Interviewer: The target is a Streptococcus protein annotated as "sortase and related acyltransferase", possibly one domain of it: MDEFASRIEKTLEKFPYLVAVEEGAFVGYAYASTYYARAAYDWTVELSVYIQQEARGKGIGTLLYNALERELTARGFKNFLACIALPNPASIALHEKRGYEQVAHFKKVGYKFDTWHDIVWLQKSLVGKQNED

The starting nanobody, numbered sequentially along its chain, is: QVQLVESGGGLVQSGDSLRLSCTASGRISSFDFVGWYRQAPGKRRELVADIPGDGLKIYADSVKGRFTISRDNTKDTVYLQMNSLKPEDTAVYYCNAVILALESDYWGKGTQVTVSS

Computed backbone of the complex, before any changes:
């Protein structure tokens, strides 16, 4: 009984949504959202990051993800997923440097700007880890 | 062991401003993150603002444009300027400092901010 009510309360809680500001100007954001709205996936979230083109290469994505992942870990989430439309070498590099690994490549599943696009899924899993590197 | 001491909380009215201070017993520049969290009754503690060491500032979207985090490394102090306060900002505000390599979190005891309508 109480387990179902607790899950509803956790689902209704806001996910972290973080905004980066440099010299008073917006330079990027990062946030988490539901991966899939069934109870079996309550500990899995999708992460999204955006850095303004002019602000890239300054480590802002790393700092945003440091803050976001720390908050998600503290909330008990165990799987962090990123869905990246190709090509996007900067986003892939950011996630790989943080220990994400590619776990899926979907070919021509997105349609945008009159062109079919591949996506990749990258994953960082904390399942079964006990303060290991 | 680093100690963090918050001050500047209080009871104010909607639209008012407050400035919170957090003074560290050690060098604040030694931390990877220094910032502010808040926790309203019955809610999770949530990040409000964070200042990693390179002048970049990270804010929760709900406070962007109203709150400003800053720090003074010579005084080992972090500040949170809170403008245009709303009743939804009512919470205990906690100072937090993190050294990632040591997996060490340091927390203050918190300061109450109450915003009446």
């Amino acid at each position: 009984m109480d387990e179902f009510a607790s899950r509803i309360e956790k689902t209704l809680e806001k996910f972290p949504y973080l905004v980066a500001v440099e010299e008073g100007a917006f330079v990027g954001y990062a946030y988490a959202s539901t991966y899939y709205a069934r109870a079996a996936y309550d500990w899995t979230v999708e992460l999204s990051v955006y850095i303004q083109q002019e602000a890239r290469g300054k480590g802002i994505g790393t700092l945003l993800y440091n803050a976001l992942e720390r908050e998600l870990t503290a909330r008990g989430f165990k799987n962090f997923l990123a869905c990246i439309a190709l090509p996007n070498p900067a986003s892939i590099a950011l996630h790989e440097k943080r220990g994400y690994e590619q776990v899926a490549h979907f070919k021509k599943v997105g349609y945008k700007f009159d062109t079919w696009h591949d996506i990749v899924w990258l994953q960082k899993s904390l399942v079964g880890k006990q303060n290991e590197d | 062991q680093v100690q963090l001491v918050e001050s500047g909380g209080g009871l104010v009215q909607s639209g008012d401003s407050l400035r919170l201070s957090c003074t560290a017993s050690g060098r604040i520049s030694s931390f990877d993150f220094v910032g502010w969290y808040r926790q309203a009754p019955g809610k999770r503690r949530e990040l409000v603002a964070d200042i990693p060491g390179d002048g970049l500032k990270i804010y929760a979207d709900s406070v962007k444009g109203r709150f400003t985090i800053s720090r003074d490394n010579t005084k080992d102090t972090v500040y949170l300027q809170m403008n245009s306060l709303k009743p939804e900002d009512t919470a205990v505000y906690y100072c937090n400092a993190v050294i990632l390599a040591l997996e060490s979190d340091y927390w203050g005891k918190g300061t109450q901010v109450t915003v009446s309508s």

Designer: All the structures and binding outcomes here are computed, not measured.

Interviewer: Assume V98->Q is introduced in the binder's CDR3. Is binding predicted to drop?

Designer: No, it's predicted to rise. V98 rests against R70 on a target helix, whereas Q98 hydrogen-bonds to it. The binder's framework L47 also gains contact with the target's E71. An amide plausibly suits arginine's polar tip better than valine does. This mutant becomes the running best.

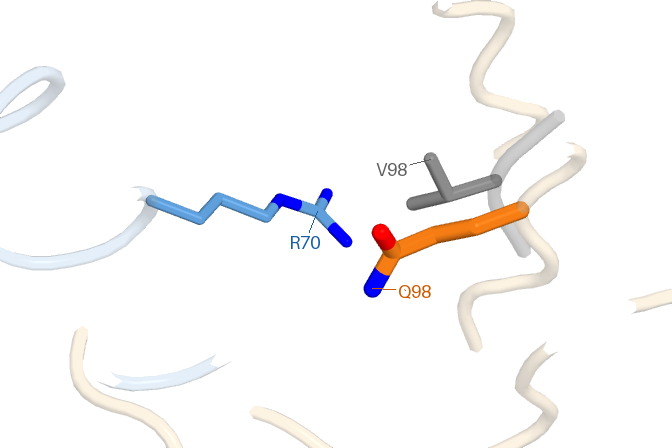
V98->Q beside the target's R70, with the old side chain in gray, the new one in orange and target residues in blue. The close-ups each come from a single predicted structure, whose polar contacts are dashed; the text goes by what most predictions agree on, which may be fewer bonds.

Interviewer: Is the P52->W mutant, in CDR2, a better binder than the running best?

Designer: No, it's predicted to be far poorer. P52 sits against the target's helical L63, but with tryptophan there is no reliable pose, so I can't describe new contacts. The large rings may not fit where proline does. P52 stays.

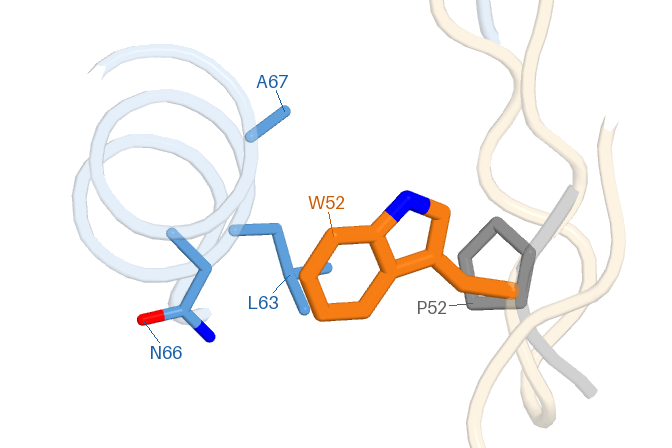
P52->W laid onto the earlier design's pose, with the target's L63, N66 and A67.

Interviewer: Do G55->M in CDR2 and D105->R in CDR3 together strengthen binding?

Designer: No, predicted binding gets weaker. G55 only grazes the target's V21, while M55 leans on its E23, and the binder's F33 gains contact with R70. However, D105's salt bridge with the target's R70 gives way to two positive charges close together. Repulsion is a likely cause, though the pair doesn't isolate it. Neither mutation is kept.

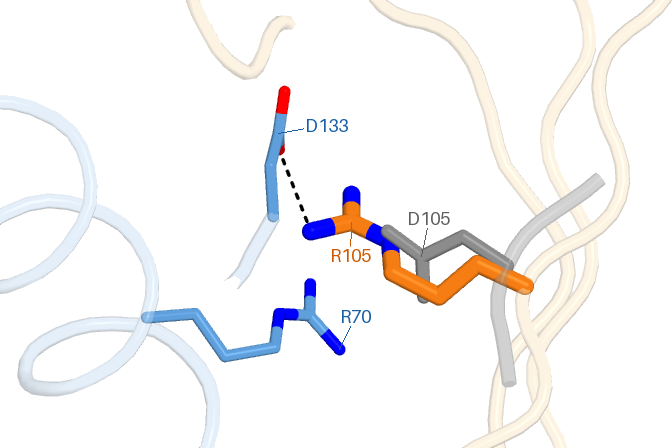
D105->R with the target's R70 and D133.

Interviewer: Is the binder improved by G55->S alone?

Designer: It appears so in the prediction. Where glycine scarcely reaches the target, serine's hydroxyl hydrogen-bonds to the target's E22. Giving that acidic residue a polar partner probably helps. S55 joins the running best.

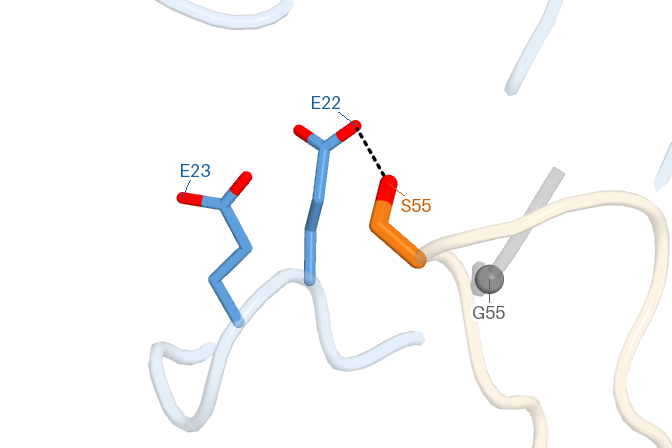
G55->S with the target's E22 and E23.

Interviewer: What's your verdict on K57->R in CDR2: a help, a hindrance or neither?

Designer: A predicted help. Lysine and arginine both make the same backbone-to-backbone hydrogen bond with V21 on a target strand, and the binder's L47 loses a backbone hydrogen bond to the target's E71. These contacts don't explain the gain, but R57 is carried forward.

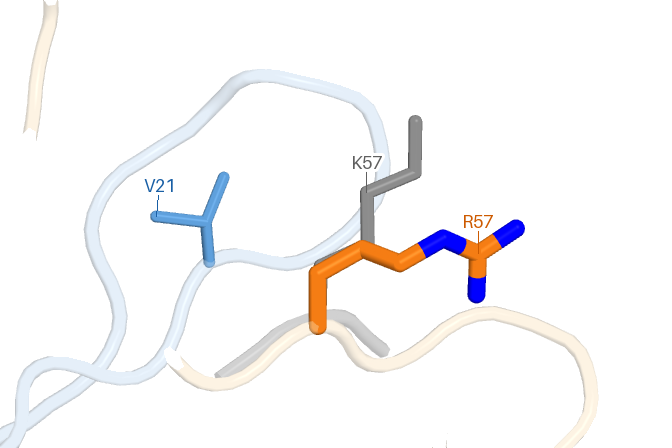
K57->R with the target's V21.

Interviewer: Is P52->M tolerated without loss of affinity?

Designer: No, predicted affinity falls. Methionine keeps proline's contact with the target's L63 and adds G59. The binder's F33 and D50 also reach L63. But the binder's S55 loses its hydrogen bond to E22, and its I58 trades the target's L18 for V19. With both larger replacements faring poorly, I infer that compact, rigid proline helps seat CDR2. It stays.

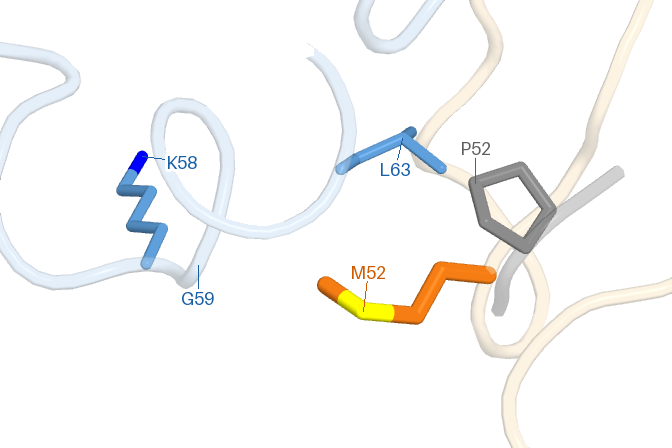
P52->M with the target's K58, G59 and L63.

Interviewer: Assume L102->T and S104->E are both introduced in CDR3. Is binding predicted to drop?

Designer: No, it's predicted to rise. Neither position touches the target consistently, before or after, although the binder's L47 regains its backbone hydrogen bond to the target's E71. The more polar loop may act indirectly, and I can't credit either mutation alone. Both enter the running best.

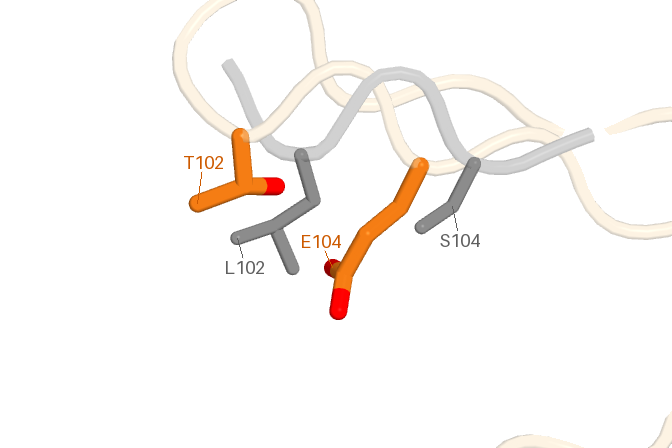
L102->T and S104->E, with no target residue close enough to be drawn.

Interviewer: Is the S30->D mutant, in CDR1, a better binder than the running best?

Designer: No, they're predicted to be on par. Neither serine nor aspartate makes lasting contact with the target, so the added charge seems to have nothing to act on. S30 stays.

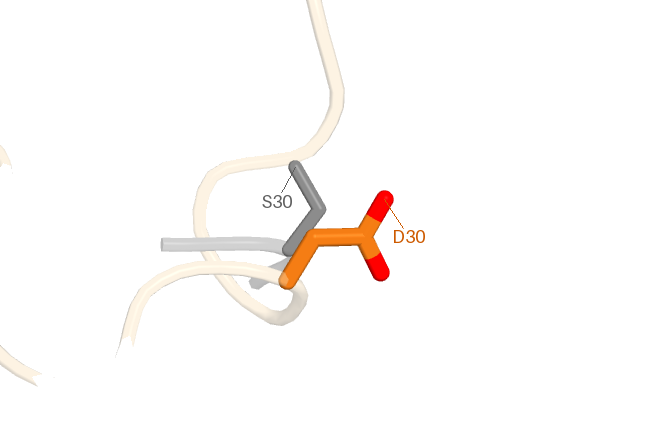
S30->D, with no target residue close enough to be drawn.

Interviewer: Does L56->S in CDR2 strengthen binding?

Designer: No, modelled binding weakens. Leucine nestles against the target's helical I60 and L63, and serine gives that up for a hydrogen bond to E22. The binder's I58 and K64 pick up the target's A20 and F26, respectively. Apparently none of this repays the lost hydrophobic packing, so L56 stays.

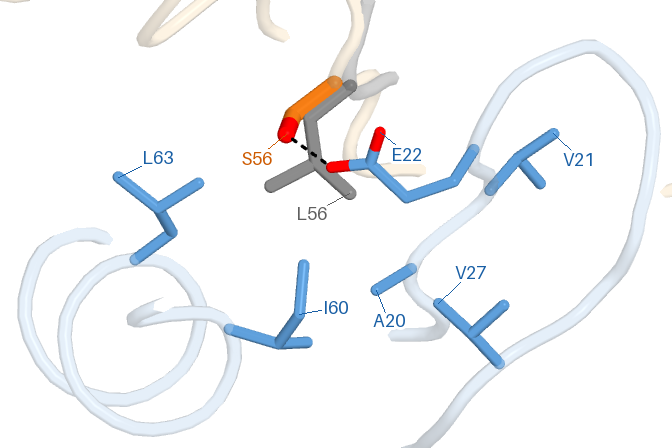
L56->S with the target's E22, I60, L63 and nearby residues.

Interviewer: Is the binder improved by L56->W?

Designer: It appears not; predicted binding worsens sharply. Tryptophan retains the target's I60 and L63 and also touches its E22, V27 and K58. Broader contact needn't mean a better fit, and the rings may crowd this spot. Leucine beats both a small polar residue and a bulky aromatic one, and it remains.

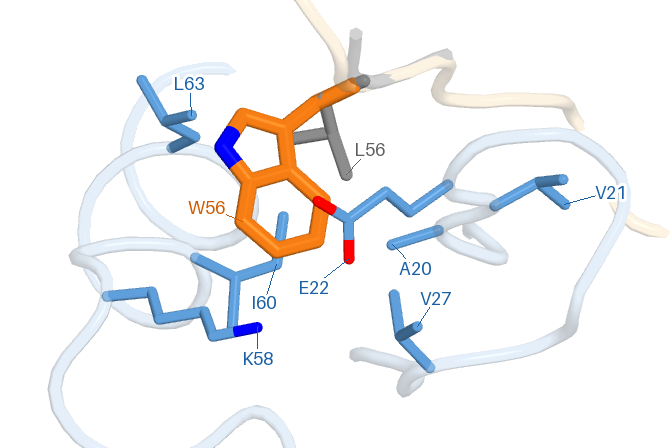
L56->W with the target's E22, V27, K58, I60 and L63.

Interviewer: Is Y59->F in CDR2 a help, a hindrance or neither?

Designer: Neither, going by the prediction. Both residues lie against the target's V21 and form a backbone hydrogen bond with its V19, so the hydroxyl looks dispensable. The binder's R44 is no longer close to the like-charged R75 of the target, with no evident benefit. The running best keeps Y59.

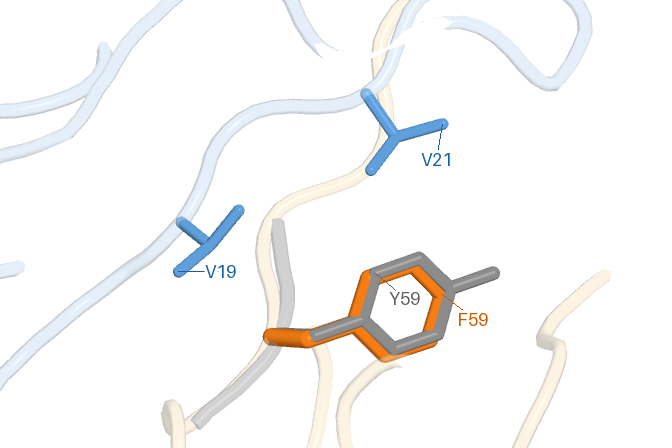
Y59->F with the target's V19 and V21.

Interviewer: Is I58->R in CDR2 tolerated without loss of affinity?

Designer: No, the predicted loss is large. Isoleucine packs among the target's L18, L63 and L64, where a strand meets a helix. The arginine mutant has no trustworthy pose. Burying a long, charged side chain among leucines is probably too costly. I58 stays.

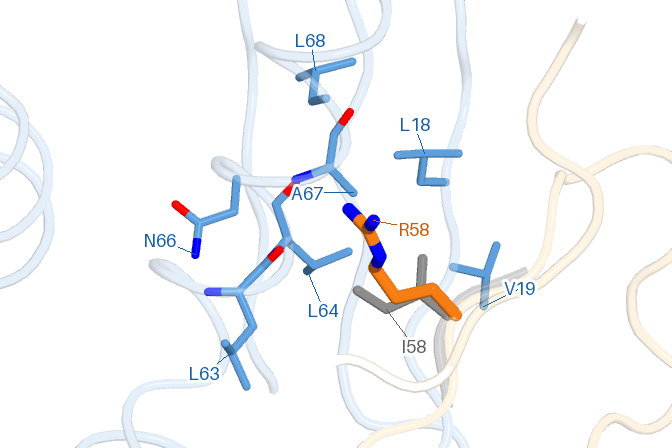
I58->R laid onto the earlier design's pose, with the target's L18, L63, L64 and nearby residues.

Interviewer: Assume F33->V is introduced in CDR1. Is binding predicted to drop?

Designer: No, it's predicted to rise. By now F33 only brushes the target's N66, and valine makes no persistent contact. The binder's Q98 also loses its hydrogen bond to R70, so that bond is evidently not essential. The contacts leave the gain unexplained. V33 joins the running best.

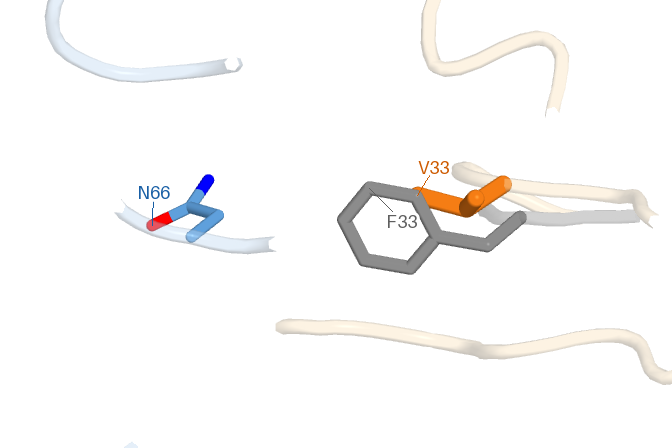
F33->V with the target's N66.

Interviewer: Is the mutant with both S55->A and I58->F a better binder than the running best?

Designer: No, it's predicted to be much poorer. Alanine loses serine's hydrogen bond and packing with the target's E22. Phenylalanine meets the target's Y17 instead of L18 and L64. The pose shifts, and the binder's P52 and L56 both lose L63. The ring may fit badly between strand and helix, but I can't separate that from the missing hydroxyl. Both mutations are dropped.

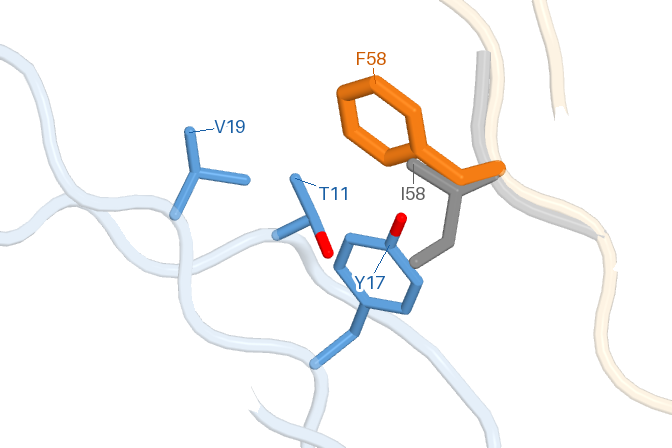
I58->F, with the old binder laid onto the new pose and the target's T11, Y17 and V19 drawn.

Interviewer: Does L100->F in CDR3 strengthen binding?

Designer: No, predicted binding stays about the same. Either side chain just skims the target's N66, so the ring seems to find little to pack against. L100 stays.

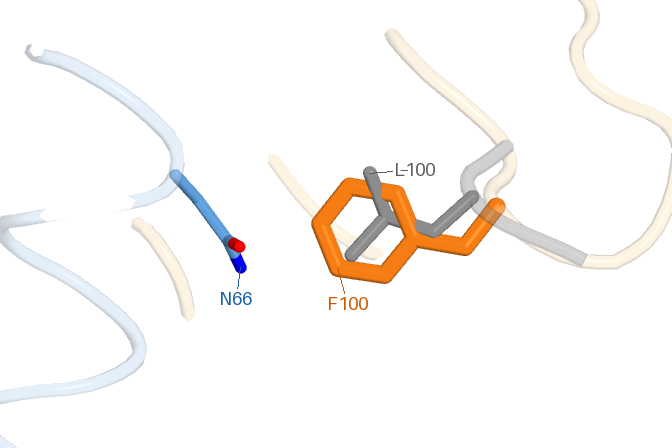
L100->F with the target's N66.

Interviewer: Is the binder improved by S55->R?

Designer: It appears not; the prediction hardly changes. A salt bridge with the target's E22 replaces serine's hydrogen bond and packing. The binder's R44 also gains a salt bridge with the target's E13, and the binder's I58 touches L63. Either polar partner seems to satisfy E22, and the running best keeps S55.

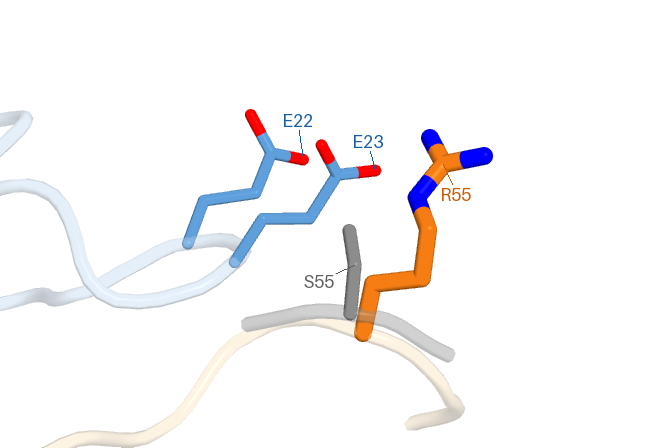
S55->R with the target's E22 and E23.

Interviewer: What about I58->M: a help, a hindrance or neither?

Designer: A predicted hindrance. Methionine keeps the target's L64 and reaches A20 and L63, but loses L18. Being hydrophobic is apparently not enough here; isoleucine's branched shape may fit better than a flexible chain. I58 stays.

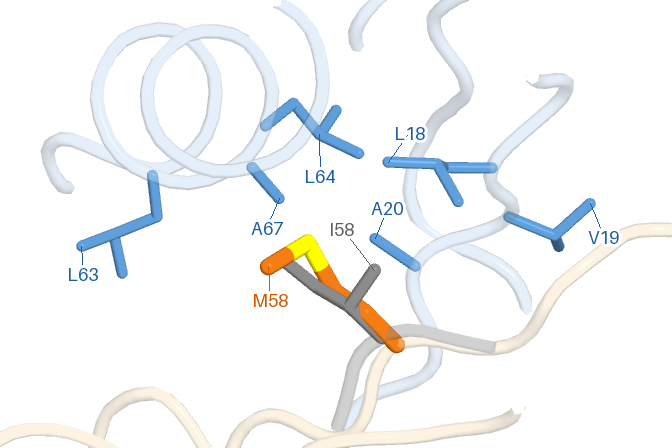
I58->M with the target's L18, A20, L63, L64 and nearby residues.

Interviewer: Which design is best overall?

Designer: The one carrying F33->V, G55->S, K57->R, V98->Q, L102->T and S104->E. It has a confidently modelled interface and is predicted to bind far better than the start.

Its sequence is: QVQLVESGGGLVQSGDSLRLSCTASGRISSFDVVGWYRQAPGKRRELVADIPGDSLRIYADSVKGRFTISRDNTKDTVYLQMNSLKPEDTAVYYCNAQILATEEDYWGKGTQVTVSS

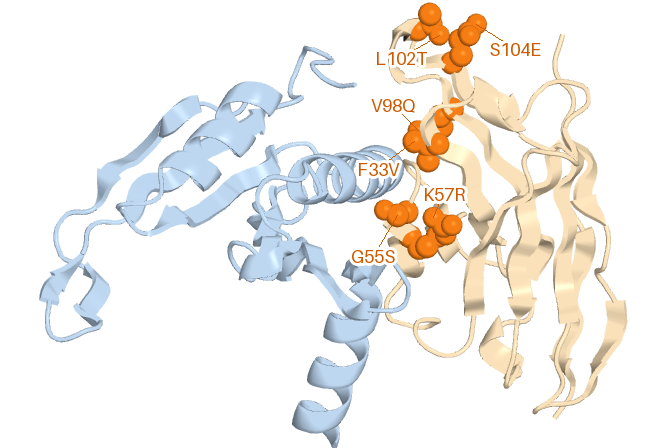
The whole final complex, with the target in pale blue, the binder in pale orange and side chains that differ from the start as orange spheres.

Interviewer: What does this target want from a binder?

Designer: The predictions favor a closely fitted CDR2, with compact proline at 52, leucine at 56 and branched isoleucine at 58. Together these cover the target's hydrophobic L18, I60, L63 and L64. Alongside them, the binder's R57, Y59 and D61 make backbone hydrogen bonds with the target's V21, V19 and Y17. Either tyrosine or phenylalanine serves at 59.

Around that core, the predictions favor serine or arginine at 55 to meet the target's E22. The target's R70 is held by a hydrogen bond from the binder's Y37, packing from Q98 and a salt bridge from D105, while the binder's L47 rests on L18 and E71. Valine at 33, arginine at 57 and the T102 and E104 pair are also favored, for reasons the contacts don't settle.

The predictions argue against extra bulk at 52 or 56, shrinking 56 to a polar residue, and charge or a different shape at 58. A positive charge facing R70 is probably also worth avoiding, though that evidence comes from a double mutant.